Nanobody variants against small ribosomal subunit protein uS10

The target is small ribosomal subunit protein uS10: MKLRIFFKSFDKQKINFISQNLRKFLITKNYSVSGIIALPIKIKKFCVLRSPHVNKDSREHLEIRSYKQFMDVTTESLAIFNALLNFQIPAEVASSIKIL

The starting nanobody, numbered sequentially along its chain: QVQLQESGGGLVQAGGSLRLSCAASGRTDSIILTGWYRQAPGKEREFVATINRGDTPIYADSVKGRFTISRDNAKNTVYLQMNSLKPEDTAVYYCAAMLGSDDNWISFQESDYDYWGQGTQVTVSS

All structures and outcomes here are computed predictions, and none is an experimental measurement.

1. Trp105Ile replaces a CDR3 tryptophan that lies across the target's Phe6, Ser96, Ile97 and Lys98. The variant is predicted to perform on par with the starting design, which remains the reference. Ile105 touches only Lys98, and the binder's Asp102 now packs against that lysine too. The broad reach of the indole ring apparently offers little net advantage over a smaller hydrophobic side chain.

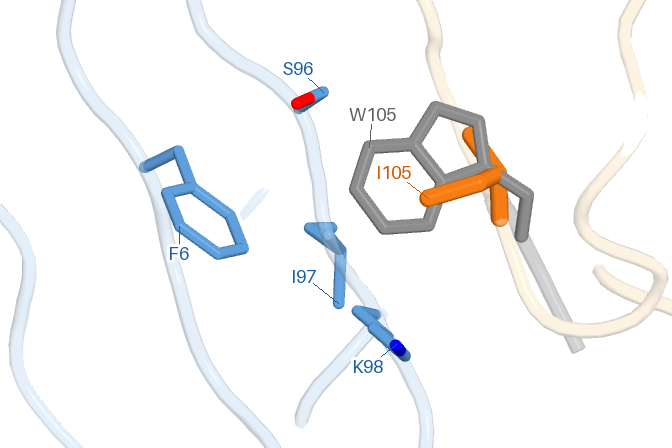
Trp105Ile is shown with the old side chain in gray, the new one in orange, and target residues Phe6, Ser96, Ile97 and Lys98 in blue. In every panel, a dashed line is a polar contact in that particular model; the text goes by what most predictions agree on, which may be fewer bonds.

2. Ile58Val shortens a CDR2 side chain that rests on Phe81, in a target helix. The binder with Ile58Val is predicted to outbind the reference and takes its place. Val58 still rests on Phe81, so the contacts do not explain the gain, though a shorter branched residue may fit more easily against the ring.

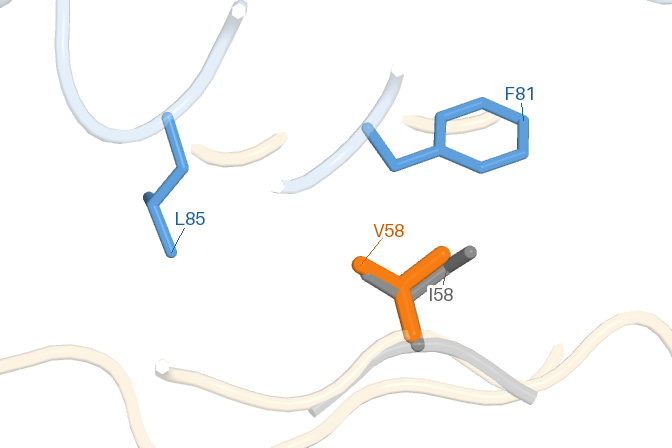
Ile58Val is shown beside the target's Phe81 and Leu85.

3. Asp112Glu lengthens an acidic CDR3 residue that only grazes the target's Ser95. Predicted affinity improves, and the edit joins Ile58Val in the reference. Glu112 brushes both Ala94 and Ser95 on the target strand. With the charge unchanged, the extra reach may be what helps, but such faint contacts are thin evidence.

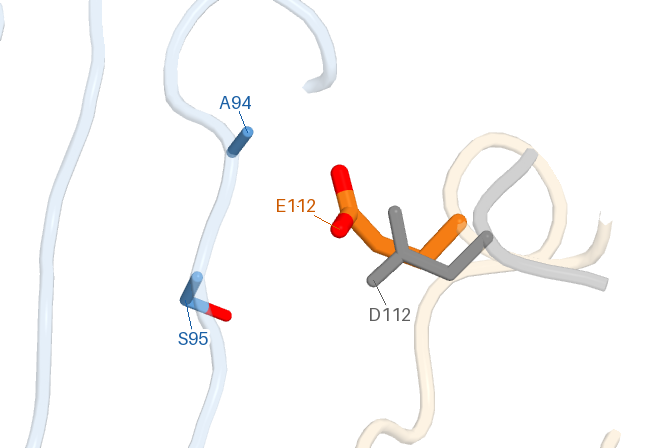
Asp112Glu is shown near the target's Ala94 and Ser95.

4. Trp105Glu puts a carboxylate in place of the CDR3 ring that covers the target's Phe6, Ser96, Ile97 and Lys98. With this edit in the binder, computed affinity falls, and the reference stands. Glu105 packs only against Ser96. The binder's Asp102 gains packing with Lys98, while its Ile106 loses packing with Ile97. A charged group is probably costly to shield from water on this partly nonpolar surface, and it may also unsettle its neighbor.

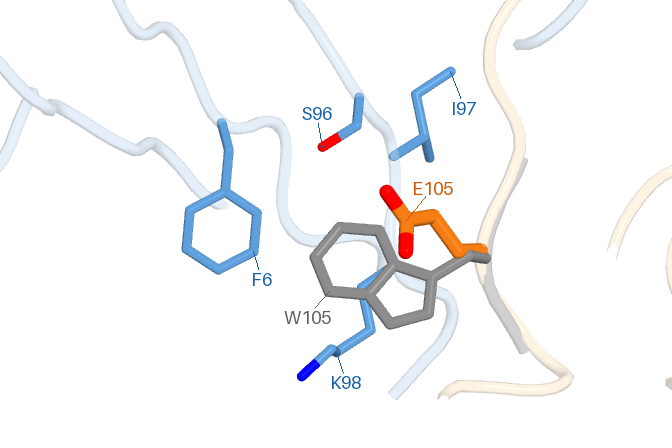
Trp105Glu is shown with the target's Phe6, Ser96, Ile97 and Lys98.

5. Trp105Ile is now made on the Ile58Val/Asp112Glu reference, where the tryptophan still spans the target's Phe6, Ser96, Ile97 and Lys98. Following the edit, modelled binding is enhanced, and Ile105 is carried forward. It again touches only Lys98, but packing grows around it: the binder's Asp102, Ser107 and Gln109 settle against the target's Lys98, Ser96 and Ser95, respectively. A compact hydrophobic residue may let CDR3 lie closer along the strand. The same edit is neutral in variant 1, so its value appears to depend on the rest of the binder.

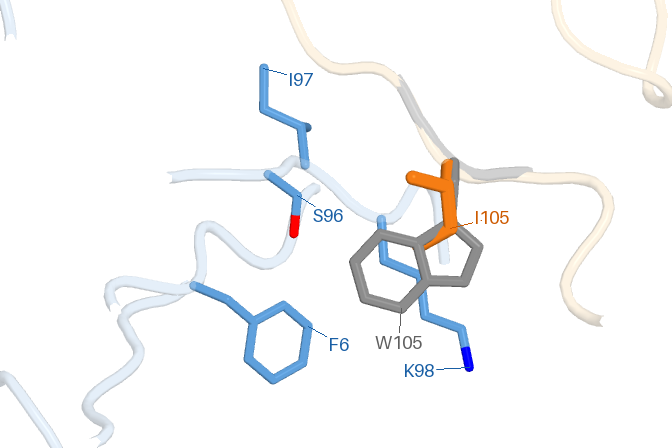
Trp105Ile is shown among the target's Phe6, Ser96, Ile97 and Lys98.

6. Gln109Arg changes a CDR3 glutamine that hydrogen-bonds to the target backbone at Val93 and Ser95 and lies against Ala94 and Ser95. The variant is predicted to perform worse than the reference, so Gln109 stays. Arg109 reaches toward the target loop, touching Ile89 and bonding to the backbone of Pro90 and Val93, but it gives up Ala94 and Ser95. The shorter amide, which can both donate and accept hydrogen bonds, probably suits the strand better.

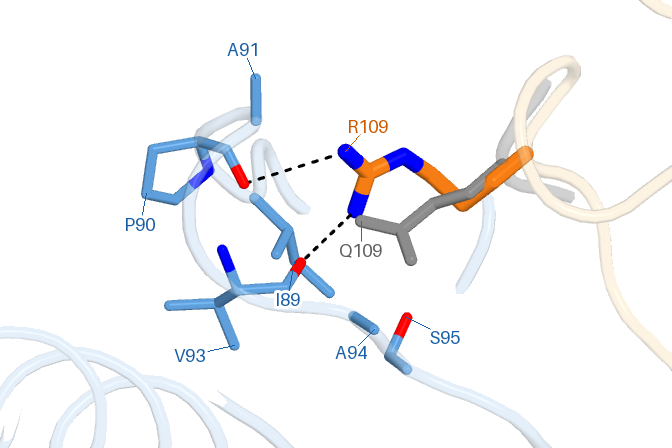
Gln109Arg is shown with the target's Ile89, Pro90, Ala91, Val93, Ala94 and Ser95.

7. Ser107His exchanges a CDR3 serine that hydrogen-bonds to the backbone of the target's Ser95 and sits against Ser96. The binder with Ser107His is predicted to underperform the reference by a wide margin and is set aside. No reliable bound arrangement emerges, so its contacts are unknown. A plausible cause is that an imidazole ring needs more room than the strand leaves here.

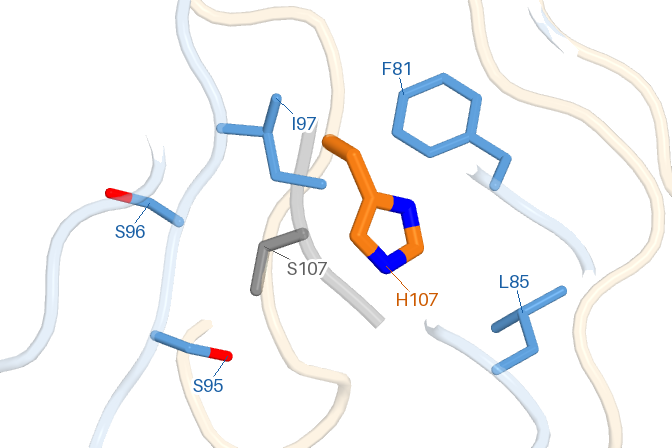
Ser107His is shown with the target's Phe81, Leu85, Ser95, Ser96 and Ile97.

8. Ser107Ala removes the hydroxyl from the same serine, which bonds to the target's Ser95 backbone and touches Ser96. Expected affinity improves, and this variant becomes the reference. Ala107 only skims Ser95 and Ser96, and the binder's Gln109 stops packing against Ser95, so added contact cannot account for the gain. Read alongside the histidine variant, this suggests that small size matters more at 107 than the hydrogen bond.

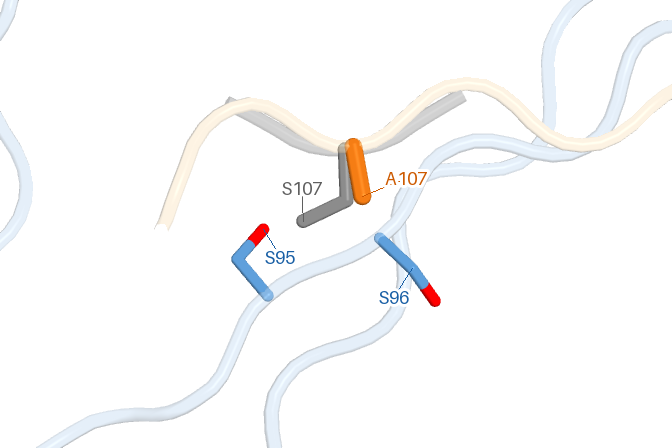
Ser107Ala is shown next to the target's Ser95 and Ser96.

9. Phe108Ile replaces the CDR3 ring that bridges Phe81 and Leu85 on the target helix and Ile97 on the strand. With isoleucine in place, predicted affinity falls sharply, and the reference keeps Phe108. The variant cannot be placed on the target with confidence. A shorter side chain that branches near the backbone probably cannot fill the space between helix and strand as the flat ring does.

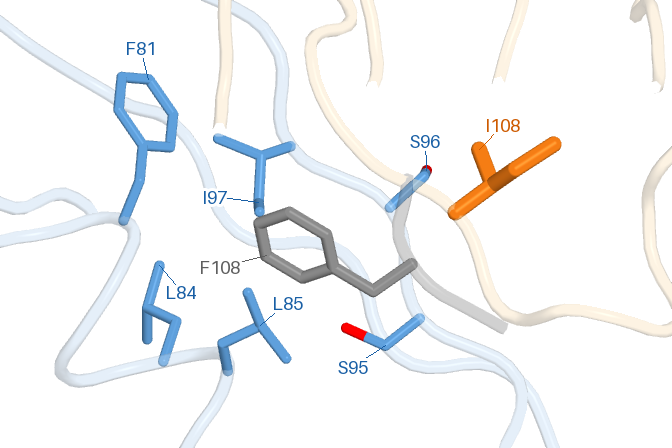
Phe108Ile, laid onto the earlier design's pose, is shown with the target's Phe81, Leu84, Leu85, Ser95, Ser96 and Ile97.

10. Ile106Val trims a CDR3 residue that packs against the target's Phe81 and Ile97 and shares a backbone hydrogen bond with Ile97. Following the edit, computed binding is essentially unaltered, and the reference retains Ile106. Val106 preserves both the packing and the backbone bond. Both residues are branched, hydrophobic and well suited to an extended backbone, which likely explains the tolerance.

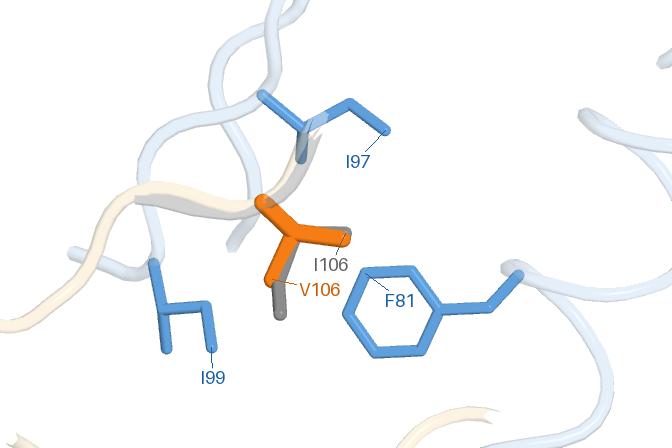
Ile106Val is shown with the target's Phe81, Ile97 and Ile99.

11. Phe108Leu puts another aliphatic side chain where the ring meets the target's Phe81, Leu85 and Ile97. The variant is predicted to perform worse than the reference and is not kept. Leu108 holds Leu85 and Ile97 but loses Phe81, while the binder's Gln109 picks up the target's Ile89. Leucine branches farther out than isoleucine and may mimic phenylalanine more closely, yet it seems too small to span the site.

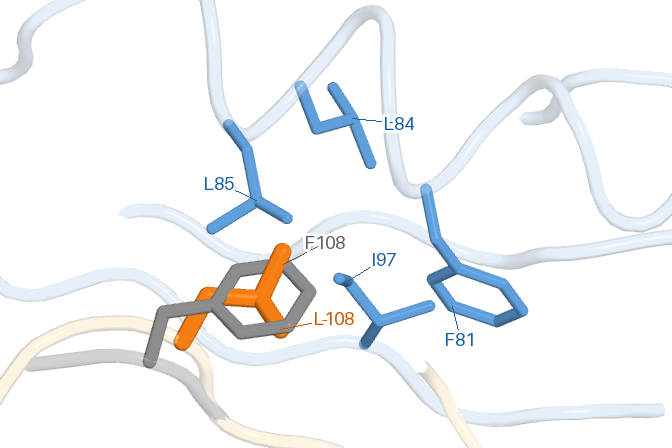
Phe108Leu is shown with the target's Phe81, Leu84, Leu85 and Ile97.

12. Val58Phe brings an aromatic ring to the CDR2 position that rests on the target's Phe81. The binder with Val58Phe is expected to fall far short of the reference, so Val58 remains. Its bound position is too uncertain to read contacts from. Valine ranks above isoleucine here and far above phenylalanine, an order that suggests little room against the helix.

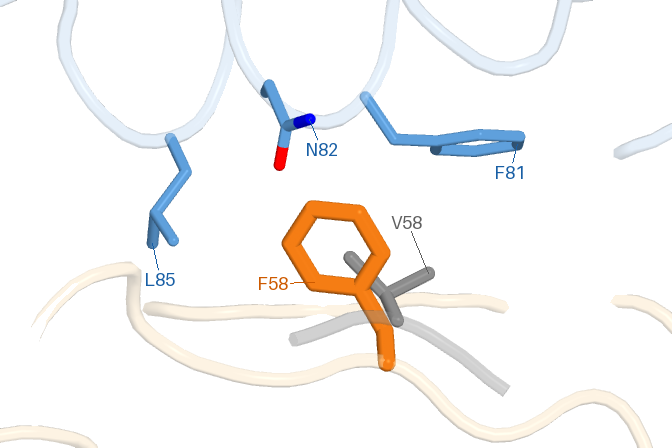
Val58Phe is shown beside the target's Phe81, Asn82 and Leu85.

13. Phe108Arg places a positive charge where the phenyl ring contacts the target's Phe81, Leu85 and Ile97. Predicted affinity worsens greatly, and the reference is unchanged. The prediction yields no dependable complex. These nonpolar target side chains presumably offer a guanidinium group too little in return for the water it would have to shed.

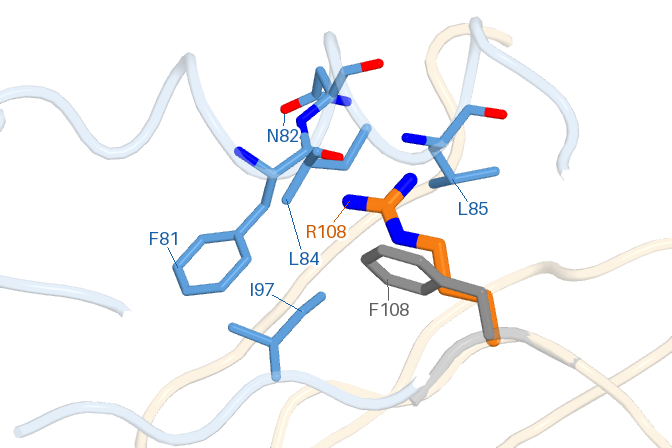
Phe108Arg, laid onto the earlier design's pose, is shown with the target's Phe81, Asn82, Leu84, Leu85 and Ile97.

14. Thr56Leu swaps a small polar CDR2 residue that touches the target's Ile99 for a longer nonpolar one. With this edit in the binder, modelled affinity holds, and the reference keeps Thr56. Leu56 reaches Phe81 as well as Ile99. Elsewhere, the binder's Glu112 gains packing with the target's Ser95, and Asp102 loses packing with Lys98. These shifts may cancel, or the added hydrophobic contact may simply be worth little.

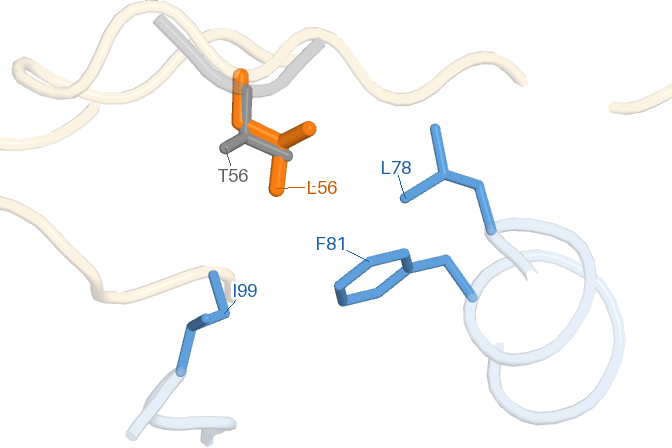
Thr56Leu is shown with the target's Leu78, Phe81 and Ile99.

15. Phe108Trp enlarges the aromatic side chain seated among the target's Phe81, Leu85 and Ile97. Following the edit, predicted binding is greatly reduced, and Phe108 stays. Trp108 contacts Leu84, Leu85 and Ile97 but leaves Phe81. The binder's Ile106 also loses its packing with Ile97, and Gln109 loses a hydrogen bond to the target's Pro90 backbone. The bulkier ring probably sits differently and displaces the neighboring stretch of CDR3.

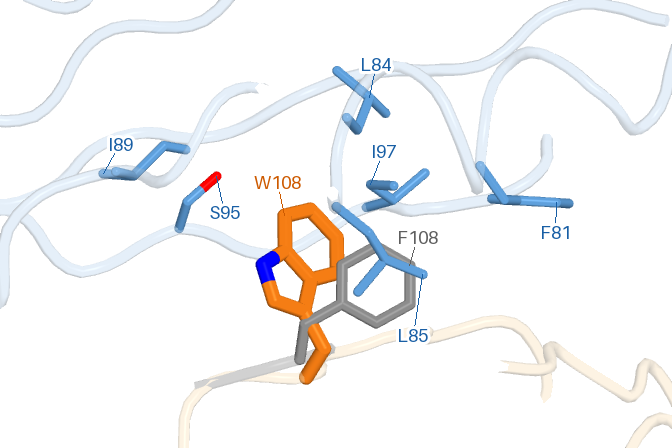
Phe108Trp is shown with the target's Phe81, Leu84, Leu85, Ile89, Ser95 and Ile97.

16. Ile106Trp sets an indole at the CDR3 position that touches the target's Phe81 and Ile97 and pairs with the Ile97 backbone. The variant is predicted to perform far worse than the reference and is dropped. It has no trustworthy modelled placement. Since valine and isoleucine both fit, the likely cause is excess bulk, which could prevent the backbones from pairing.

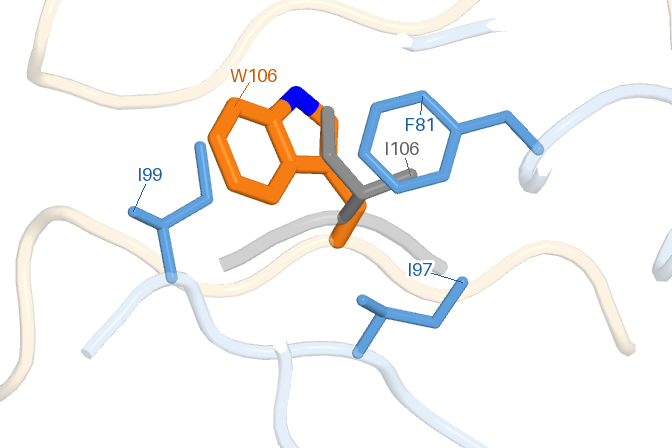
Ile106Trp is shown with the target's Phe81, Ile97 and Ile99.

The best design overall is variant 8, which carries Ile58Val/Trp105Ile/Ser107Ala/Asp112Glu. It is predicted to bind far better than the starting nanobody, and its interface is modelled with confidence.

Its sequence: QVQLQESGGGLVQAGGSLRLSCAASGRTDSIILTGWYRQAPGKEREFVATINRGDTPVYADSVKGRFTISRDNAKNTVYLQMNSLKPEDTAVYYCAAMLGSDDNIIAFQESEYDYWGQGTQVTVSS

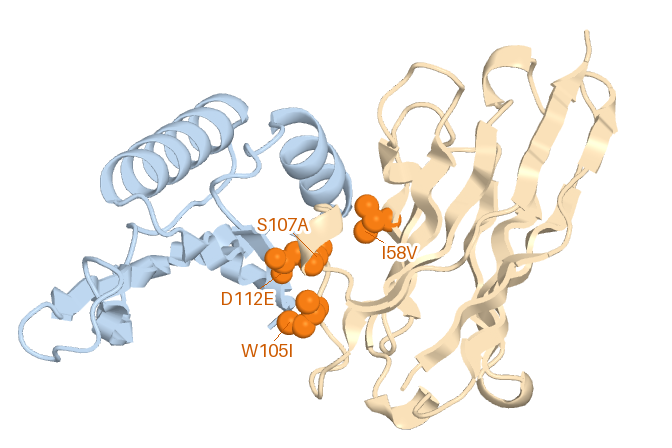
The whole final complex is shown with the target in pale blue, the binder in pale orange, and the side chains that differ from the start as orange spheres.

The predictions favor a binder that covers the target's hydrophobic Phe81, Leu85 and Ile97 while running CDR3 along the strand from Ala94 to Ile99. The binder's Phe108 is central, ranking above every replacement tried. Beside it, isoleucine or valine suits position 106, and the backbones of binder residues 104 and 106 pair with the target's Ile99 and Ile97. Compact side chains are favored nearby: valine at 58, alanine at 107 and, with Ile58Val/Asp112Glu present, isoleucine at 105. Glutamine is preferred at 109, where it bonds to the target backbone at Pro90, Val93 and Ser95. Glutamate ranks above aspartate at 112, while 56 accepts threonine or leucine.

Other modelled contacts persist from the start, though no edit tests them. The binder's Phe47 lies against Leu85, and its Asp102 forms a salt bridge with Lys98. Its Tyr59, Asp61 and Lys64 hydrogen-bond to the target's Asn82, with Asp61 also reaching Asn86.

The predictions disfavor bulky rings at binder positions 58, 106 and 107, glutamate at 105, arginine at 109, and smaller, larger or charged substitutes for Phe108. On this surface they reward a side chain that fits the available space more than one that merely touches more of the target.